Scientist: The target is large ribosomal subunit protein uL14: MVQLESKIRVADNSGAKVLRVIKVLGGFHKSKGTVGDTVVCSVREAIPHTDLKKGQVVQAVIVRTKKEIRRKDGTYIRFDDNAAVLIDKNKLPLGTRVFGPVAREVREKGYAKIASLAKEVW

The starting minibinder is: DDINEEVEEVIEEFEKAMRKGPSERELERLEKKIERILKKVERKARKIKEGSRRGRRERNNLEFAKEFLSEEIEELRKARRQ

Modelled complex:
């Protein structure tokens, strides 16, 4: 689970490196998010001379969490980090590459393009 | 940019207030603050020159903030009516 005010790593080549979670979408004043959830964030670190800058408010999809995810088939999965991929207003990735594995819930929630850019979907 | 900081601050302030149960006075204050910032975002978005990828991306960021703030203020107004 990723909580409000948490820092989260960016898993794409959008130009942002670290985000801070401001709001979790998809529920009434939701305080925690997991893979496949959309979050509103501020950019805390960005690569110099990119289109993104520190302090900018962006939208992102959580693609990995350290907290275990319970699957309907009775399995549990977890990742080594908390990570997200930035999206635009049309819910498409801002970058062209996704780094590291992506939870299958991302595809199930309708973010198929993000999943297709990943080398592994868990 | 000062507008990015204002947007981030008001979003955080509203989310924190809603979680801990704001008073009617706090809701009214937040509503006015959000309205003021929304007008600033709208004005700045109209003035962005779209001749570059950076300009288009900045305008898209401001349009997203506008849509989000508009949804937040509607949620706030519903909370005040109950």
């Amino acid at each position: 689970m990723v909580q409000l005010e948490s820092k989260i790593r960016v898993a794409d080549n959008s130009g942002a490196k670290v985000l801070r979670v401001i709001k979790v979408l998809g529920g009434f004043h939701k305080s925690k998010g997991t893979v496949g959830d959309t979050v509103v964030c501020s950019v805390r670190e960005a690569i110099p001379h990119t289109d993104l800058k520190k302090g900018q408010v962006v939208q992102a999809v959580i693609v990995r969490t350290k907290k275990e995810i319970r699957r309907k088939d009775g399995t549990y999965i977890r990742f080594d980090d908390n990570a997200a991929v930035l999206i635009d207003k049309n819910k498409l990735p801002l970058g062209t590459r996704v780094f590291g594995p992506v939870a299958r819930e991302v595809r199930e929630k309708g973010y198929a393009k993000i999943a297709s850019l990943a080398k592994e979907v868990w | 940019d000062d507008i990015n900081e204002e947007v981030e601050e008001v979003i955080e302030e509203f989310e924190k207030a809603m979680r801990k149960g704001p008073s009617e006075r706090e809701l009214e204050r937040l509503e006015k603050k959000i309205e003021r910032i929304l007008k600033k975002v709208e004005r700045k978005a109209r003035k962005i020159k779209e001749g570059s990828r950076r300009g288009r991306r900045e305008r898209n960021n401001l349009e997203f903030a506008k849509e989000f703030l508009s949804e937040e203020i509607e949620e706030l107004r519903k909370a005040r009516r109950q």

Colleague: Every structure and binding outcome here is a prediction, with no measurement behind it.

Scientist: What does R54Y/N61Y do to the binder?

Colleague: The modelled interaction gets weaker, so the starting design stays. On binder helix 3, R54 grazes target T50 and D51, while N61 rests against target Q56. The candidate has no reliable placement, leaving the cause unclear.

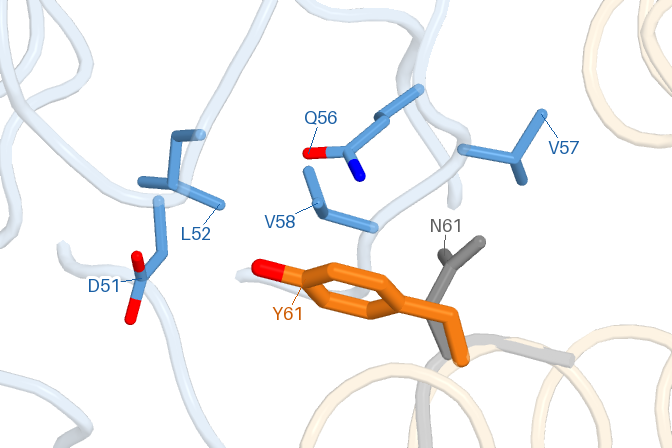
N61Y near target Q56 and V58, with the old side chain gray, the new one orange and target residues blue. Only one of the repeated predictions is pictured each time, with dashes for its possible hydrogen bonds; only those that persist from model to model count as bonds in the text.

Scientist: And E8W, on helix 1?

Colleague: It is expected to hurt and is dropped. Binder E8 forms salt bridges with target R20 and R44, hydrogen-bonds to S42 and touches I22. Tryptophan's placement is uncertain, but losing a negative charge beside two arginines is a plausible cost.

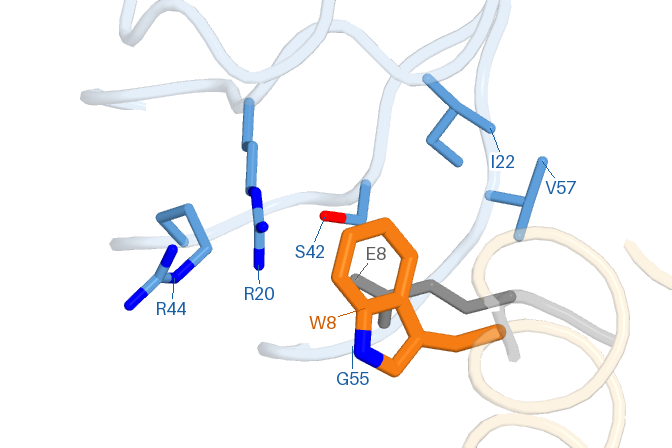
E8W beside target R20, S42 and R44.

Scientist: What about N4F/E12V?

Colleague: The modelled interaction gets much stronger, making this the best design so far. Binder F4 keeps asparagine's contact with target Q56 and adds K53 and G55. Binder V12 gives up a salt bridge to target R20, but removes a negative charge near target E5 and packs against E5 and I22. Broader packing and less repulsion may both contribute.

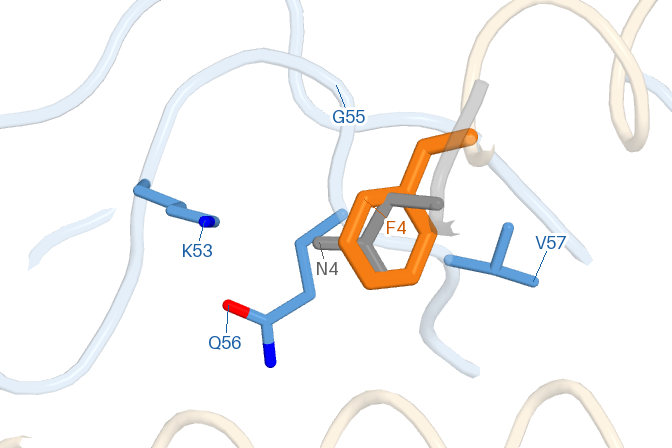
N4F beside target K53, G55 and Q56.

Scientist: From there, how does F4W/V12Y/E15Q fare?

Colleague: It is expected to hurt badly and is set aside. Binder positions 4 and 12 both grow, and glutamine cannot reproduce binder E15's salt bridge with target K23. Crowding or lost charge could matter, though no dependable arrangement emerges to tell.

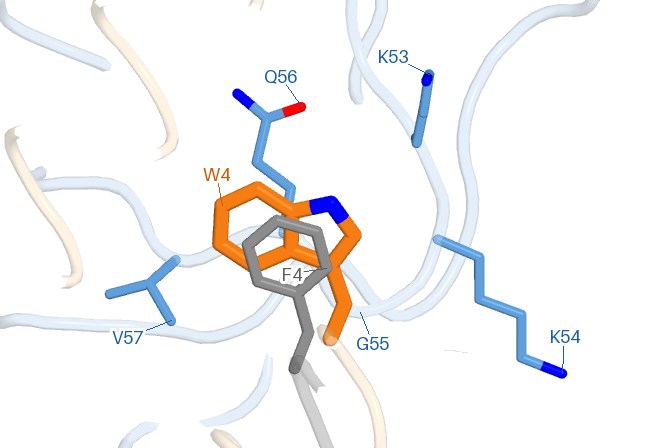
F4W near target K53, Q56 and V57.

Scientist: What happens with K16S/M18H/R19H?

Colleague: The modelled interaction becomes far weaker, so none is kept. Binder K16 pairs with target E5, M18 lies against target F28 and H29, and R19 meets target H29 and S31. These swaps may disturb that whole stretch of helix 1, but their contacts cannot be predicted confidently.

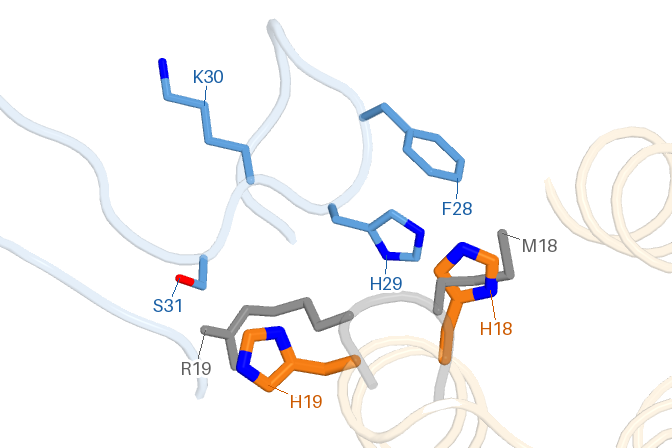
M18H and R19H near target F28, H29 and S31.

Scientist: And E8N/R19Y?

Colleague: This pair is expected to hurt and is left behind. Binder N8 still touches target I22 and S42 and hydrogen-bonds to G55's backbone, but loses both arginine salt bridges. Binder Y19 keeps target S31 and loses H29. A new bridge from binder E9 to target R20 apparently cannot compensate.

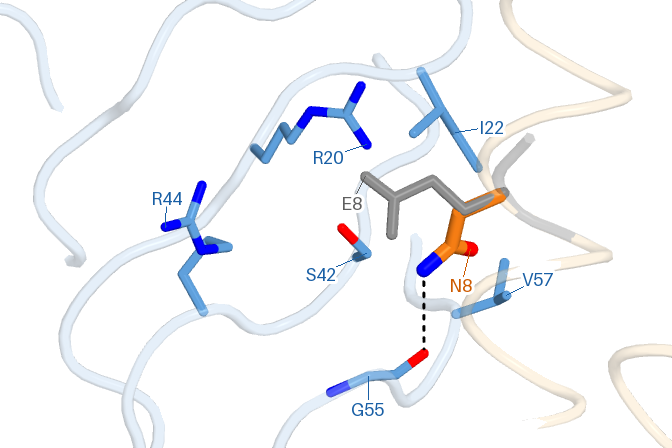
E8N among target R20, S42, R44 and G55.

Scientist: How about E8F/F14L?

Colleague: A much weaker modelled interaction rules it out. Binder F8 lies against target R20 and I22 without glutamate's salt bridges or hydrogen bond. Binder L14 loses the contact phenylalanine makes with target H29. Either loss could contribute.

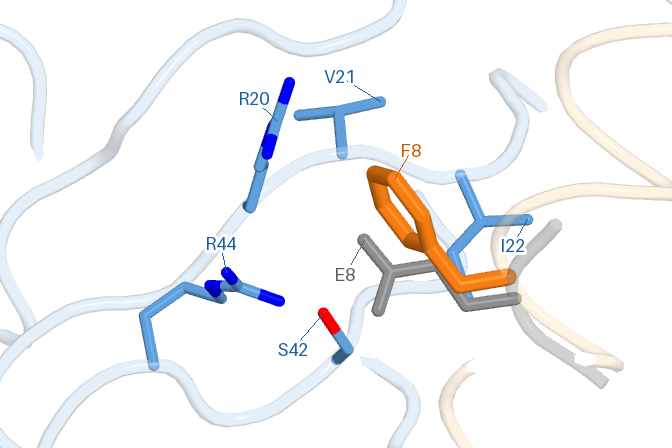
E8F beside target R20, I22 and R44.

Scientist: What comes of E8R/K16M/F68Y?

Colleague: It is expected to hurt greatly and is discarded. Binder R8 would bring positive charge toward target R20 and R44, M16 cannot form a salt bridge with target E5, and Y68 adds a hydroxyl where phenylalanine meets target K23, V40 and V57. Without a trustworthy bound structure, these remain possible explanations.

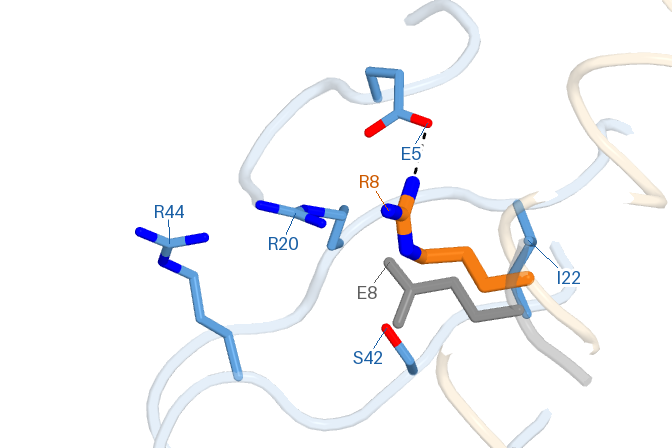
E8R near target E5, R20 and R44.

Scientist: And E8D/F64K/E75L?

Colleague: The modelled interaction weakens sharply, so the best design so far stands. Binder D8 retains the salt bridges and hydrogen bond but no longer reaches target I22. Binder K64 loses phenylalanine's packing against target V57, V58 and Q59, while position 75 only skims the target either way. Lost nonpolar contact is a plausible cause, though no swap is isolated.

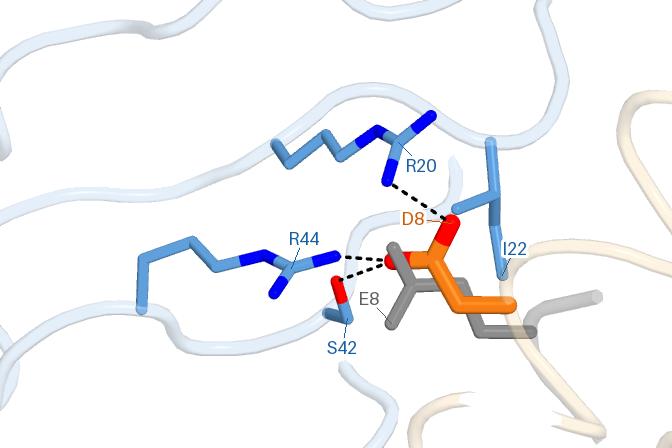
E8D beside target R20, I22, S42 and R44.

Scientist: What does K16R/R54A/N61L do?

Colleague: It is expected to help greatly and becomes the best design so far. Binder L61 gives up a hydrogen bond to target Q56 but packs against both Q56 and V58, which plausibly suits leucine's nonpolar side chain. Binder R16 keeps the bridge to target E5, despite approaching positively charged R20, and A54 just brushes target D51. Elsewhere, binder F4 and V7 gain contact with target V57. The credit belongs to the combination.

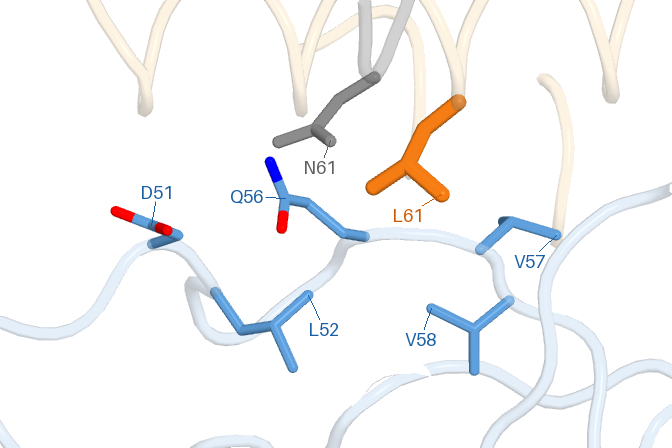
N61L beside target Q56 and V58.

Scientist: Building on that, what about F68V?

Colleague: The modelled interaction gets stronger, and the swap is carried forward. On helix 3, binder F68 presses against target K23 and V40, which valine hardly reaches. Meanwhile, binder I11, R19 and F64 gain contacts with target K23, S31 and V58, respectively. The smaller side chain may let the rest of the interface settle closer.

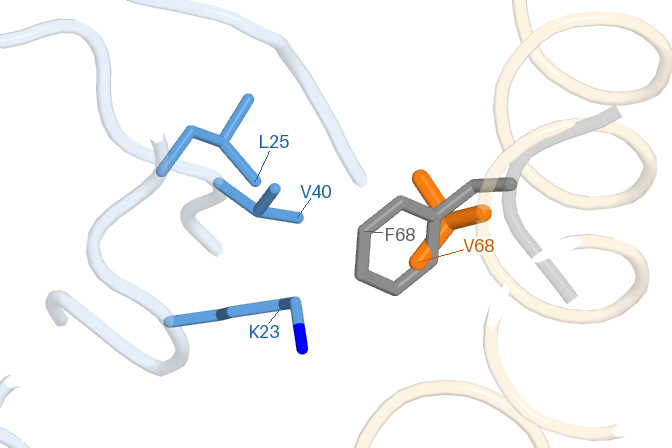
F68V near target K23, L25 and V40.

Scientist: How does I11F/V12Y/R53Y fare?

Colleague: It is expected to hurt substantially and is not retained. Binder F11 keeps isoleucine's partners, and Y12 adds contact with target R20 and a hydrogen bond to target V21's backbone. However, salt bridges disappear between binder position 53 and target D51, and between binder E15 and target K23. Those losses may outweigh the gains, even with binder E75 now pairing with that lysine.

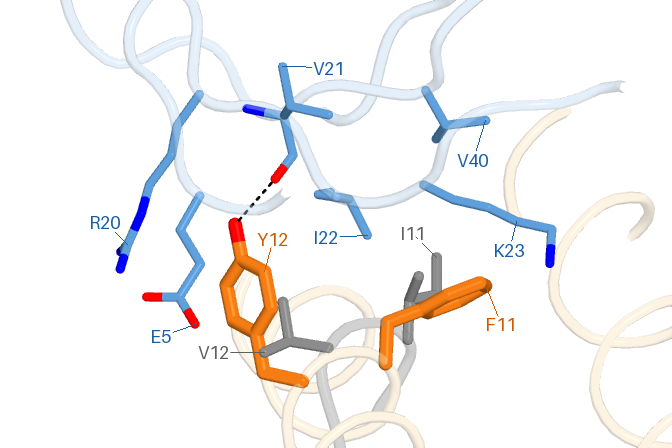
V12Y and I11F near target R20, V21, I22 and K23.

Scientist: And E67D?

Colleague: The modelled interaction is essentially unchanged, so E67 stays. Neither acid makes lasting contact with the target from this helix 3 position, which probably explains the indifference.

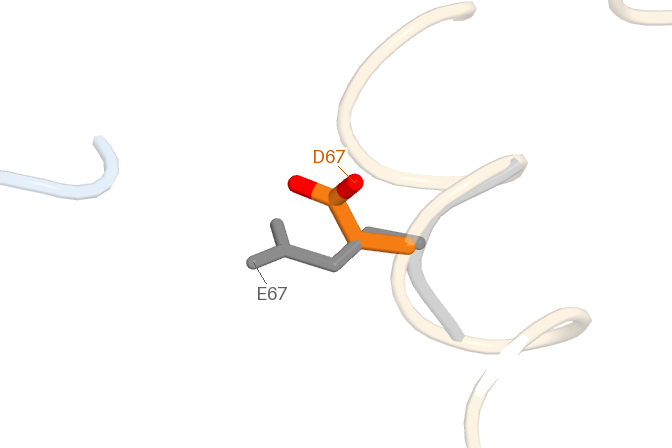
E67D, with no target residue close enough to be drawn.

Scientist: What about E75D?

Colleague: It is expected to make little difference, and E75 remains. The shorter acid still touches and hydrogen-bonds to target H29, suggesting that either length serves.

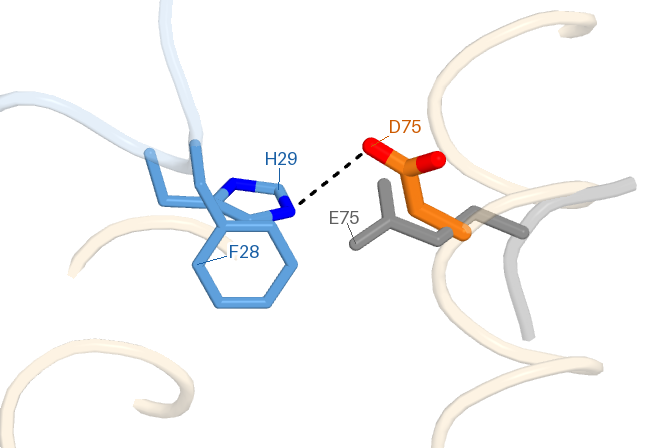
E75D beside target F28 and H29.

Scientist: What happens with F4M/F14T/M18Q?

Colleague: The modelled interaction gets weaker, so the candidate is dropped. Binder M4 preserves contact with target Q56 and V57. But binder T14 and E15 lose target H29, and binder Q18, although hydrogen-bonding to that histidine, loses target F28. Thinner packing around this aromatic loop may be responsible.

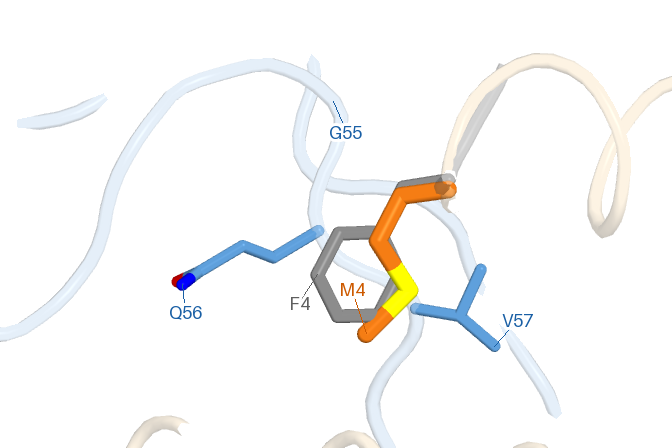
F4M near target G55, Q56 and V57.

Scientist: And N60F?

Colleague: That swap is expected to hurt and is not adopted. Binder N60 has no stable target partner, whereas phenylalanine reaches target D88. Binder E67 gains a bridge to target K89, and target K23 exchanges packing with binder I11 for E72. These contacts do not readily explain the decline.

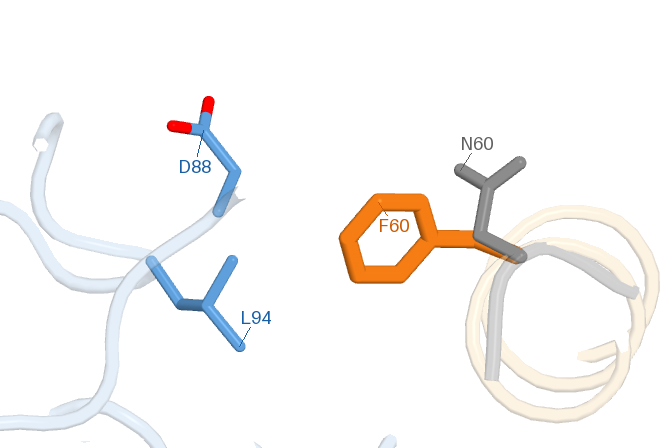
N60F near target D88 and L94.

Scientist: How about I34T/A54R/K78R?

Colleague: The modelled interaction holds about level, and the swaps are not kept. Binder positions 34 and 78 have no steady target partners before or after. Restored R54 touches target K53 and hydrogen-bonds to T50's backbone without evident benefit, suggesting that alanine here matters little to the earlier gain.

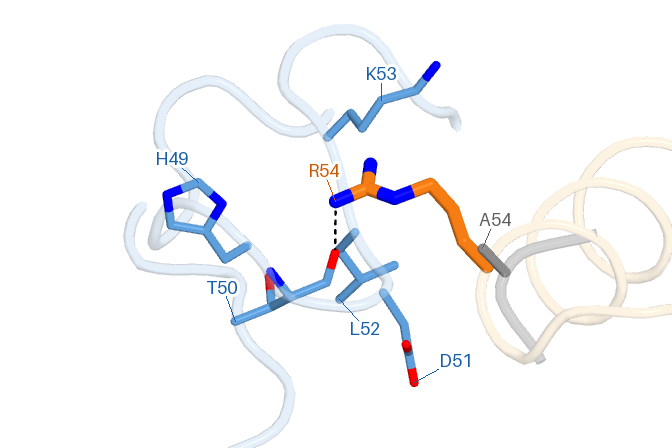
A54R near target T50, D51 and K53.

Scientist: Which design is best overall?

Colleague: The one carrying N4F/E12V/K16R/R54A/N61L/F68V, with a confidently predicted interface and a far stronger modelled interaction than the start: DDIFEEVEEVIVEFERAMRKGPSERELERLEKKIERILKKVERKARKIKEGSRAGRRERNLLEFAKEVLSEEIEELRKARRQ

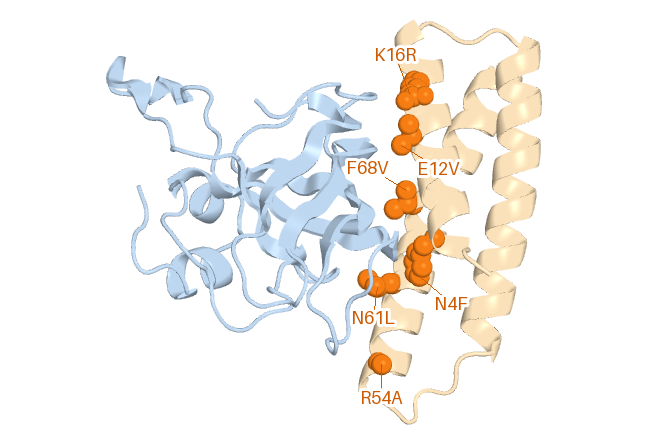
The final complex, with the target pale blue, the binder pale orange and side chains that differ from the start as orange spheres.

Scientist: What does this target want from a binder?

Colleague: The predictions favor nonpolar packing on its strands, flanked by matched charges. On binder helix 1, that means phenylalanine at 4 against target Q56 and V57, and aliphatic residues at 11 and 12 against target I22. Glutamate at 8 suits target R20, R44 and S42, glutamate at 15 pairs with target K23, and a positive residue at 16 meets target E5. Binder F14 and M18 cover the target's loop around H29.

On helix 3, they favor L61 and F64 against target V58, arginine at 53 opposite target D51, an acid at 75 beside target H29, and valine over phenylalanine at 68. They argue against replacing binder E8 or putting phenylalanine at 60. Tyrosine at 12 or 61, lysine at 64 and polar residues at 14 or 18 also look worth avoiding, though that evidence comes only from combined swaps.